# A minibinder against a four-helix bundle protein from Candidatus Cloacimonadota

The starting design, an 86-residue minibinder, rested its second and third helices against a four-helix bundle protein from Candidatus Cloacimonadota. The structures and binding effects described here are a prediction model's presumably reasonable guesses, and none was measured.

Target (possibly one domain of the protein): MMHTDLEVYKASMLLVKHVYELAKDFPHDELWGLTSQMKRAATSIPTNIAEGAGRKSKKELLYFLNVSLGSLSELQTQLDIAVMLDFVKDKQKLEATVNISQSVKRQLLSLIKANDKPDSTV

Starting binder: MRYSADMNKEEREVFVREIQRDADEAMARHNATTPDTPKTAEAKYNYKVGYAAFMLAISFVRSGDKRDVDSAIRIYEKVKRILAKL

This is the structural model for those sequences.
Amino acid sequence: MMHTDLEVYKASMLLVKHVYELAKDFPHDELWGLTSQMKRAATSIPTNIAEGAGRKSKKELLYFLNVSLGSLSELQTQLDIAVMLDFVKDKQKLEATVNISQSVKRQLLSLIKANDKPDSTV
Amino acid sequence: MRYSADMNKEEREVFVREIQRDADEAMARHNATTPDTPKTAEAKYNYKVGYAAFMLAISFVRSGDKRDVDSAIRIYEKVKRILAKL
């Protein structure tokens, strides 16, 4: 297991924590709506990283890393929706969550790029 | 036009089509906006986010769960008001 796999997993777990903290300020009538969707998208990121890291093939690793990237994109859109709807009360929590989400994105893309290289010369 | 969490399946399908029309309009306005100033860039971005919010609302209506349908109604009405001011 590569060190970058461990680092992106740790960053994604921190992202989950920040999403849960941010969502505490959301209206209670959204508990089953946007709030639930965001928590699910957030937790899917480290879950799929861990699944991919447990695989032996680069193809399977790439599959799960791309699923994580998709979940991250979903989360980032849901954060934008939350901002548009004025659900976010603490701008410092939002900024921290966005910054971590961007760090996770950069690390996922780098890891995907590193493992999407041809193994052999064609 | 009346929106209620108690809508039956046929009423929900009508509501979905209504939201979809507004989603399509938001995307059309997004595509038509040139982001050459901070104001136009913000407007273009808000049309895209509004589109995504309308699509989320559609998914909530289609679930059939009354709490999800309630959320969809609130999201739809608020996003409509926000986009109308752009």

On binder helix 2, Y45 hydrogen-bonded to target D80, while N46, V49 and A53 lay against the patch formed by target D80, I81 and M84. Binder F60 met target G33 and Q37.

On helix 3, R67 leaned on target W32, S71 hydrogen-bonded to E30, and R74 formed salt bridges with D29 and E30. Binder K78 hydrogen-bonded to the backbone of target L85, and V79 and I82 touched M84. Each candidate was compared with its parent, the best design up to that point.

## Y45W + I82L

This pair of substitutions was expected to hurt binding. On helix 2, W45 traded the tyrosine's hydrogen bond to target D80 for packing against D80 and M84. On helix 3, L82 still met M84. Binder L83 gained contact with that methionine, but N46 and V79 lost theirs, and S71 lost its bond to target E30. Neither substitution could be blamed individually.

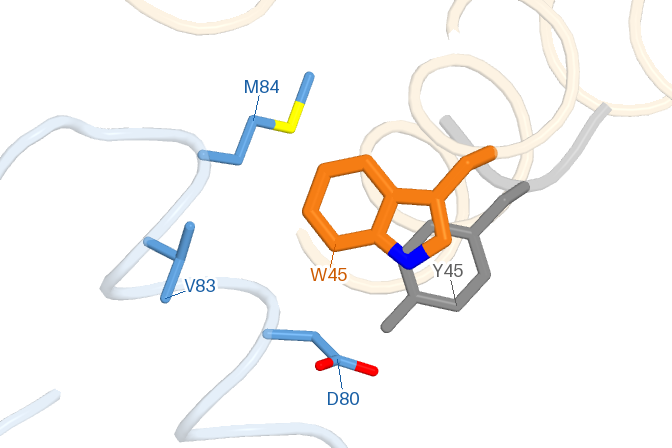
Y45W beside target D80, V83 and M84, with the old side chain gray, the new one orange and target residues blue. Dashes in these pictures mark polar contacts in a single prediction; the text counts only contacts that most of the models share.

## S59K

The S59K candidate came out ahead in the prediction and became the parent. The serine on helix 2 had made no consistent contact, whereas lysine hydrogen-bonded to target Q37. Its long, flexible side chain probably brought a donor within reach of a polar partner too distant for serine.

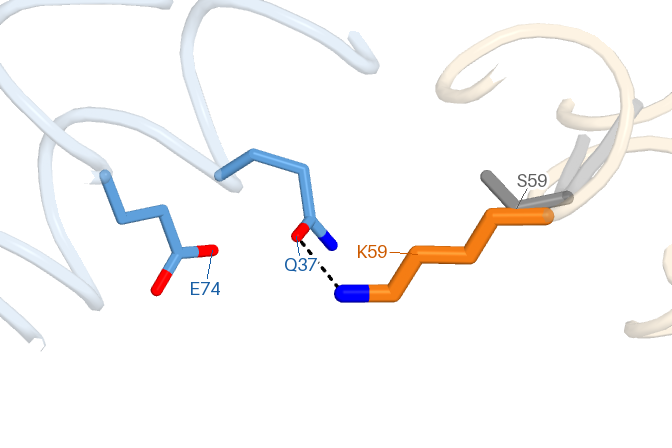
S59K with target Q37 and E74.

## A52V

Valine at binder position 52 was expected to hurt binding greatly. Alanine had only grazed target T77 and I81, and valine pressed against T77. Closer contact was thus no advantage, perhaps because a branched side chain crowded a spot where the helices approached closely.

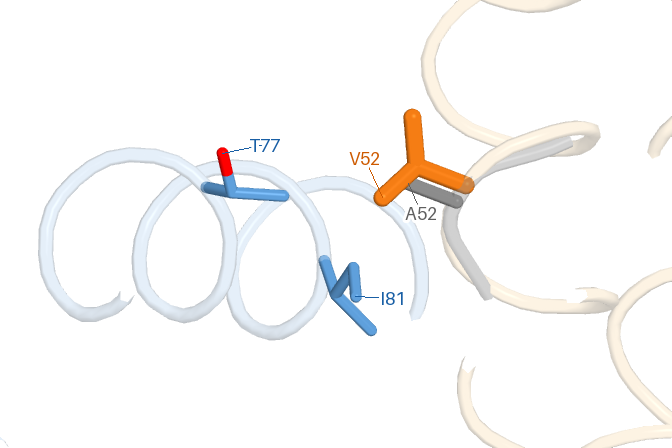
A52V with target T77 and I81.

## R67V

With R67V, the design fell far behind in the prediction. Both side chains touched target W32 from helix 3, so the contacts alone did not explain the drop. Arginine can lay its long chain and charged, flat tip along an aromatic ring, an interaction that valine may have been unable to replace.

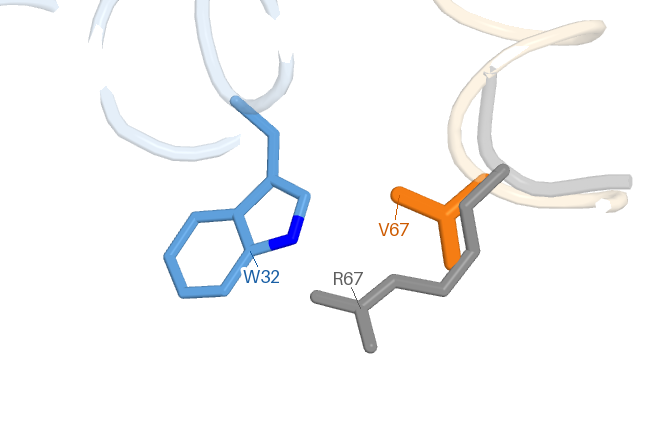
R67V with target W32.

## F60Y

Adding a hydroxyl through F60Y left predicted binding about level, and the parent stayed. Phenylalanine had touched target G33 and Q37. Tyrosine lay against Q37 and E74 and hydrogen-bonded to E74 and Q78 as the pose shifted.

Binder L56 gained contact with target E74 and T77, and D68 bonded to Q37. Meanwhile, the K59–Q37 and K78–L85 hydrogen bonds and the V49–I81 contact disappeared. Gains and losses apparently cancelled.

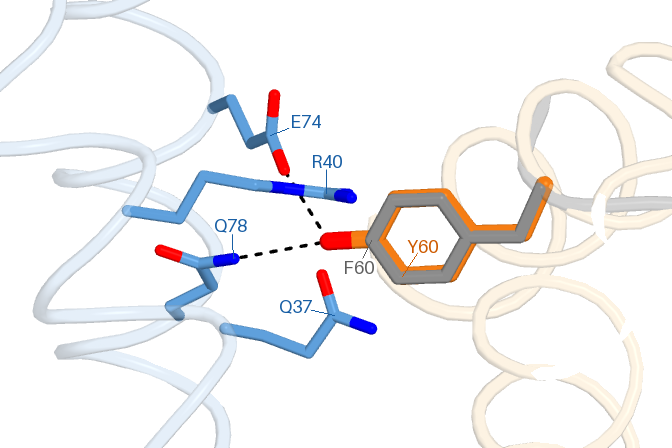
F60Y with target Q37, R40, E74 and Q78, the old binder laid onto the new pose.

## Y45W + F60L

Together, Y45W and F60L were expected to help, and both were carried forward. W45 again exchanged the hydrogen bond to target D80 for packing against D80 and M84. The smaller L60 kept contact with G33 but left Q37. Binder L56 now reached target L34, and L83 reached M84.

Improved nonpolar packing was a plausible reason. Y45W had also appeared in a losing pair, however, and neither substitution was tested alone, so the credit could not be divided.

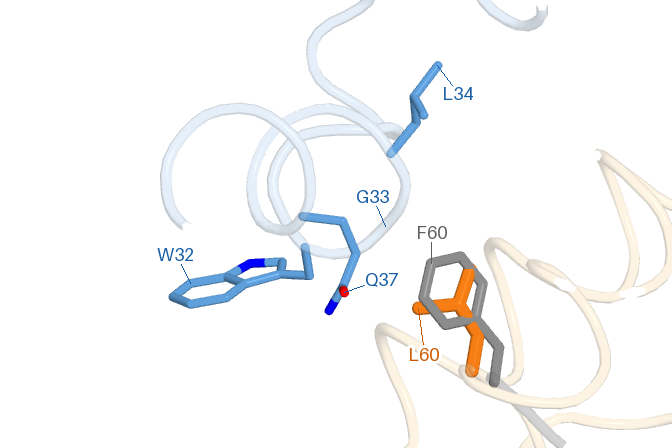
F60L with target W32, G33, L34 and Q37.

## A72G

The prediction was essentially indifferent to A72G, which was not retained. Neither alanine nor glycine at this helix 3 position held a contact with the target. Glycine generally destabilizes helices, but no such cost was evident here.

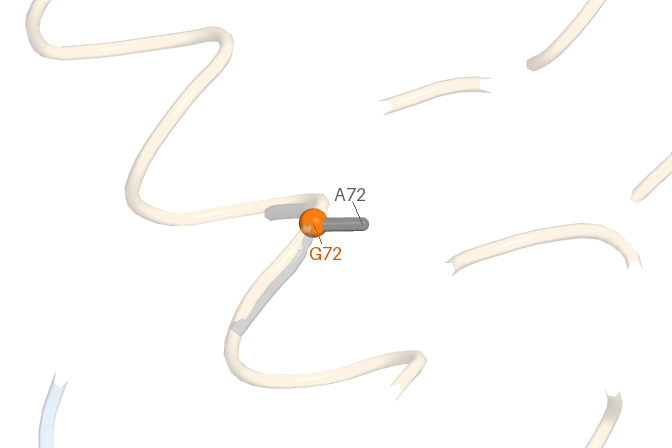
A72G, with no target residue close enough to be drawn.

## K59G + I75Y

This candidate came out far behind in the prediction. In the parent, K59 had bonded to target Q37 and formed a salt bridge with E74, despite lying near the like-charged R40. Glycine gave up these interactions.

On helix 3, I75 had touched target L85. Y75 reached E30, L85 and F87 and hydrogen-bonded to E30 and the L34 backbone, while the L56–L34 and L60–G33 contacts vanished. Losing the lysine, accommodating the bulky ring, or both could have caused the decline.

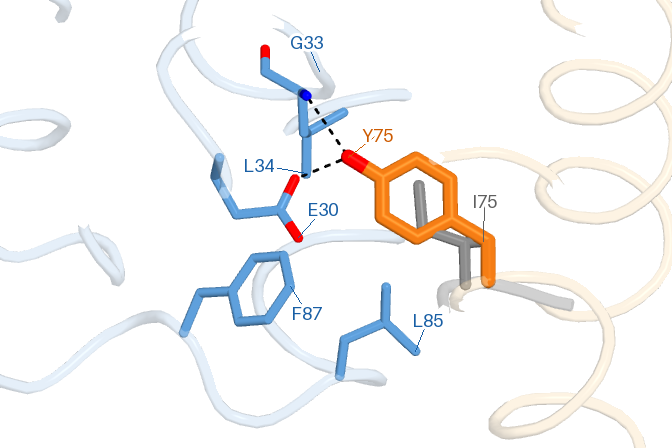
I75Y with target E30, G33, L34, L85 and F87.

## R74L

Replacing R74 with leucine was expected to make little difference, and the parent was kept. Leucine merely rested against target E30, abandoning salt bridges with D29 and E30 and a hydrogen bond to the D29 backbone. Binder S71 gained a bond to the W32 backbone, and K78 moved its packing from L85 to F87. These changes may have compensated, or the salt bridges may have contributed little, as is common near solvent.

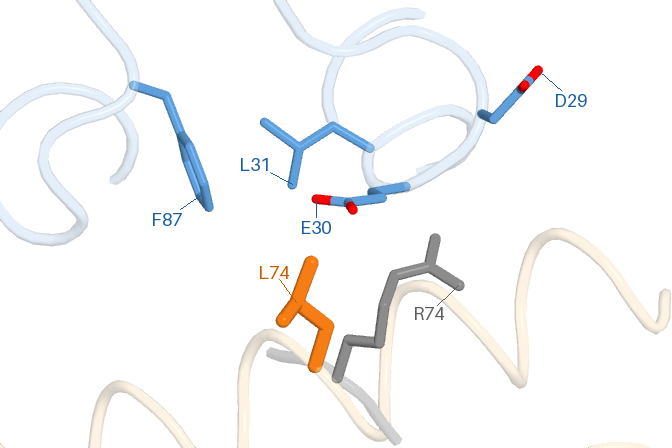
R74L with target D29, E30, L31 and F87.

## V79L

The V79L substitution was expected to hurt. In this parent, the helix 3 valine only brushed target M84 and L85. Leucine settled against L85, but binder W45 lost contact with M84. The longer side chain may have disturbed the fit around that methionine.

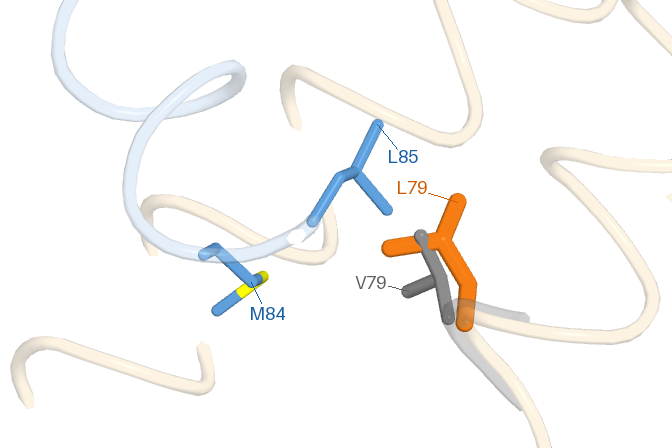
V79L with target M84 and L85.

## S71F

Phenylalanine in place of S71 put the candidate behind in the prediction. The serine's hydrogen bond to target E30 gave way to ring contacts with G33 and L34. Binder L56 and L60 lost their own contacts with those residues, and K59 lost its bond to Q37. The ring seemed to compete for surface that helix 2 already used.

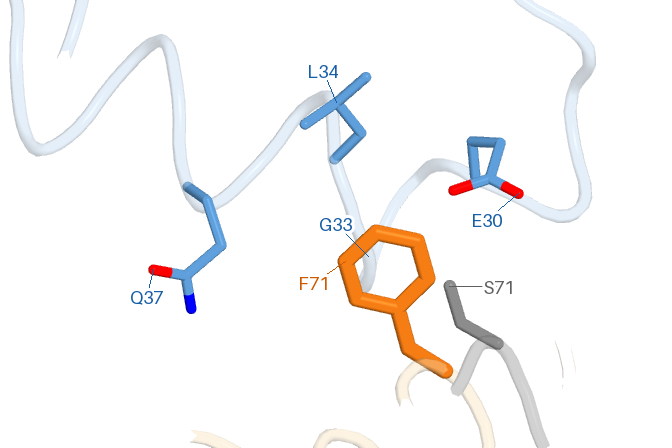
S71F with target E30, G33, L34 and Q37.

## A53V + L56V

These two valines on helix 2 were expected to hurt substantially. V53 touched target I81, as alanine had, and A52 also came against it. L56 had spanned target L34, Q37 and I81, but V56 only skimmed the last two. The K59–Q37 and L60–G33 contacts were lost as well. Crowding at 53, insufficient reach at 56 and valine's modest helix propensity were all possible causes.

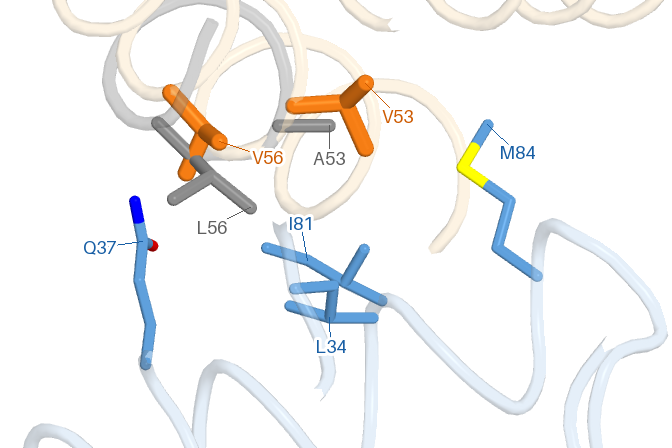
L56V and A53V with target L34, Q37, I81 and M84.

## L56Q + V79W

The prediction placed L56Q + V79W far behind the parent. No reliable binding arrangement emerged, so new contacts could not be assigned. The pair put a polar amide where leucine had covered target L34, Q37 and I81, and a large ring where valine had sat near M84 and L85. Either might have spoiled the fit.

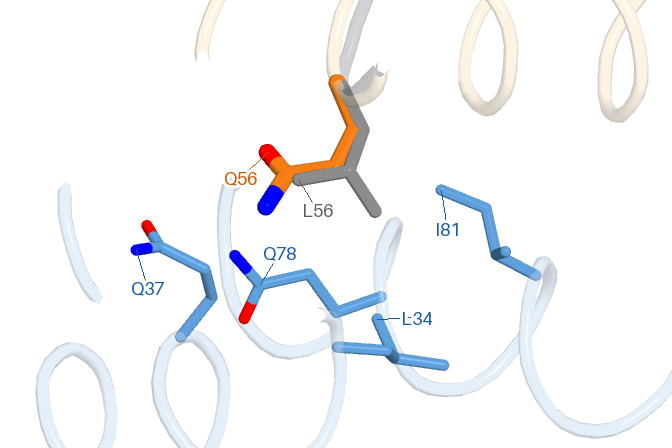
L56Q with target L34, Q37, Q78 and I81, the variant laid onto the earlier design's pose.

## V49A + I82M

A large predicted loss followed V49A + I82M. Binder V49 had contacted target D80, I81 and M84, whereas alanine retained only M84. M82 kept the isoleucine's contact with M84 and added L85. Thinner packing at 49 was a plausible cause, although the methionine's effect was not isolated.

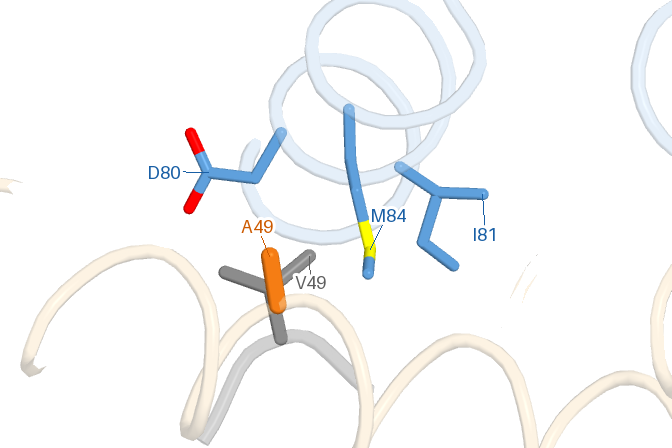
V49A with target D80, I81 and M84.

## D68E

Lengthening D68 to glutamate was expected to help, and this candidate became the parent. On helix 3, aspartate had lightly touched target W32 and G33, and glutamate was similarly marginal against W32 and Q37. Binder L60 moved from G33 to Q37, and L56 left L34. These contacts offered no clear explanation, though glutamate's greater helix propensity may have contributed.

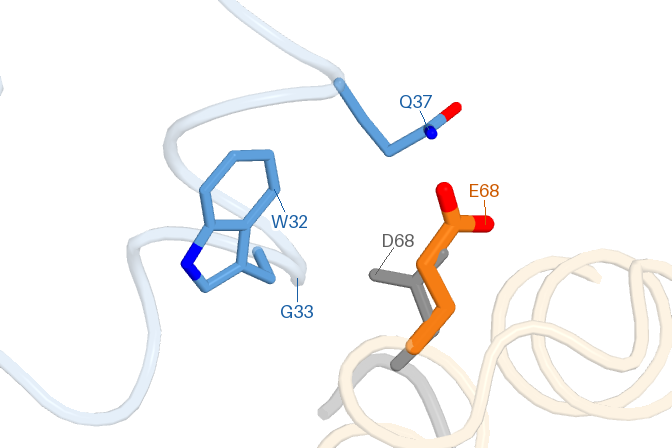
D68E with target W32, G33 and Q37.

## A53M

With methionine at 53, the candidate finished far behind in the prediction. Alanine had touched only target I81, while M53 extended to M84 and L85 too. Binder N46 gained contact with M84 and A52 with I81, but L83 left M84 and S71 lost its bond to E30. Together with the earlier pair containing A53V, this suggested little room for a larger side chain.

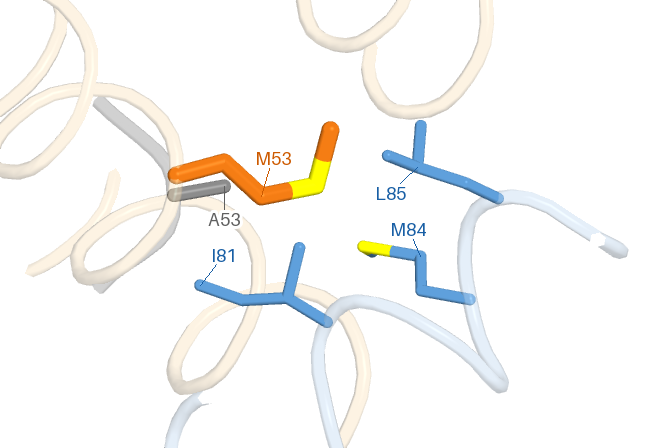
A53M with target I81, M84 and L85.

## V79R

Arginine at binder position 79 was expected to hurt severely, and the candidate could not be placed on the target with confidence. It introduced a long, charged side chain where valine had lightly met the nonpolar M84 and L85. All the replacements tried here were larger than valine, so limited space was a plausible shared problem, perhaps compounded by charge in this case.

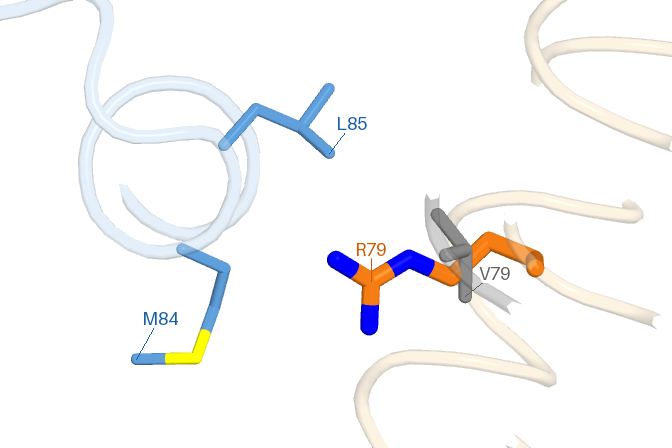
V79R with target M84 and L85.

## The final design and what the target favored

The best design carried Y45W + S59K + F60L + D68E. It came out far ahead of the start in the prediction, with a confidently modelled interface.

Final binder: MRYSADMNKEEREVFVREIQRDADEAMARHNATTPDTPKTAEAKWNYKVGYAAFMLAIKLVRSGDKREVDSAIRIYEKVKRILAKL

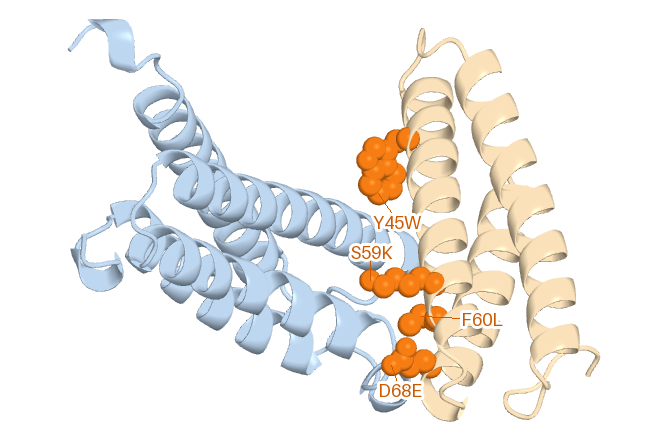
The final complex, with the target pale blue, the binder pale orange and side chains that differ from the start as orange spheres.

The predictions favored closely fitted nonpolar side chains over target I81, M84 and L85. Binder V49, A53 and L56 covered I81; W45, V49, I82 and L83 surrounded M84; and I75 and K78 met L85. Small residues suited the adjoining positions, with alanine preferred at 52 and 53 and valine at 79. Candidates that shortened V49 or replaced L56 fared poorly, though each carried a second substitution.

Around target Q37 and the neighboring loop, the predictions favored lysine at 59, reaching Q37 and E74, arginine at 67 against W32, and a small polar serine at 71 bonding to E30. Glutamate was preferred to aspartate at 68, and leucine at 60 was favored in combination with W45. Positions 72 and 74 tolerated the substitutions tried.

The main thing to avoid was extra bulk at binder positions 52, 53, 71 and 79, where larger side chains often made new contacts and still lowered predicted binding.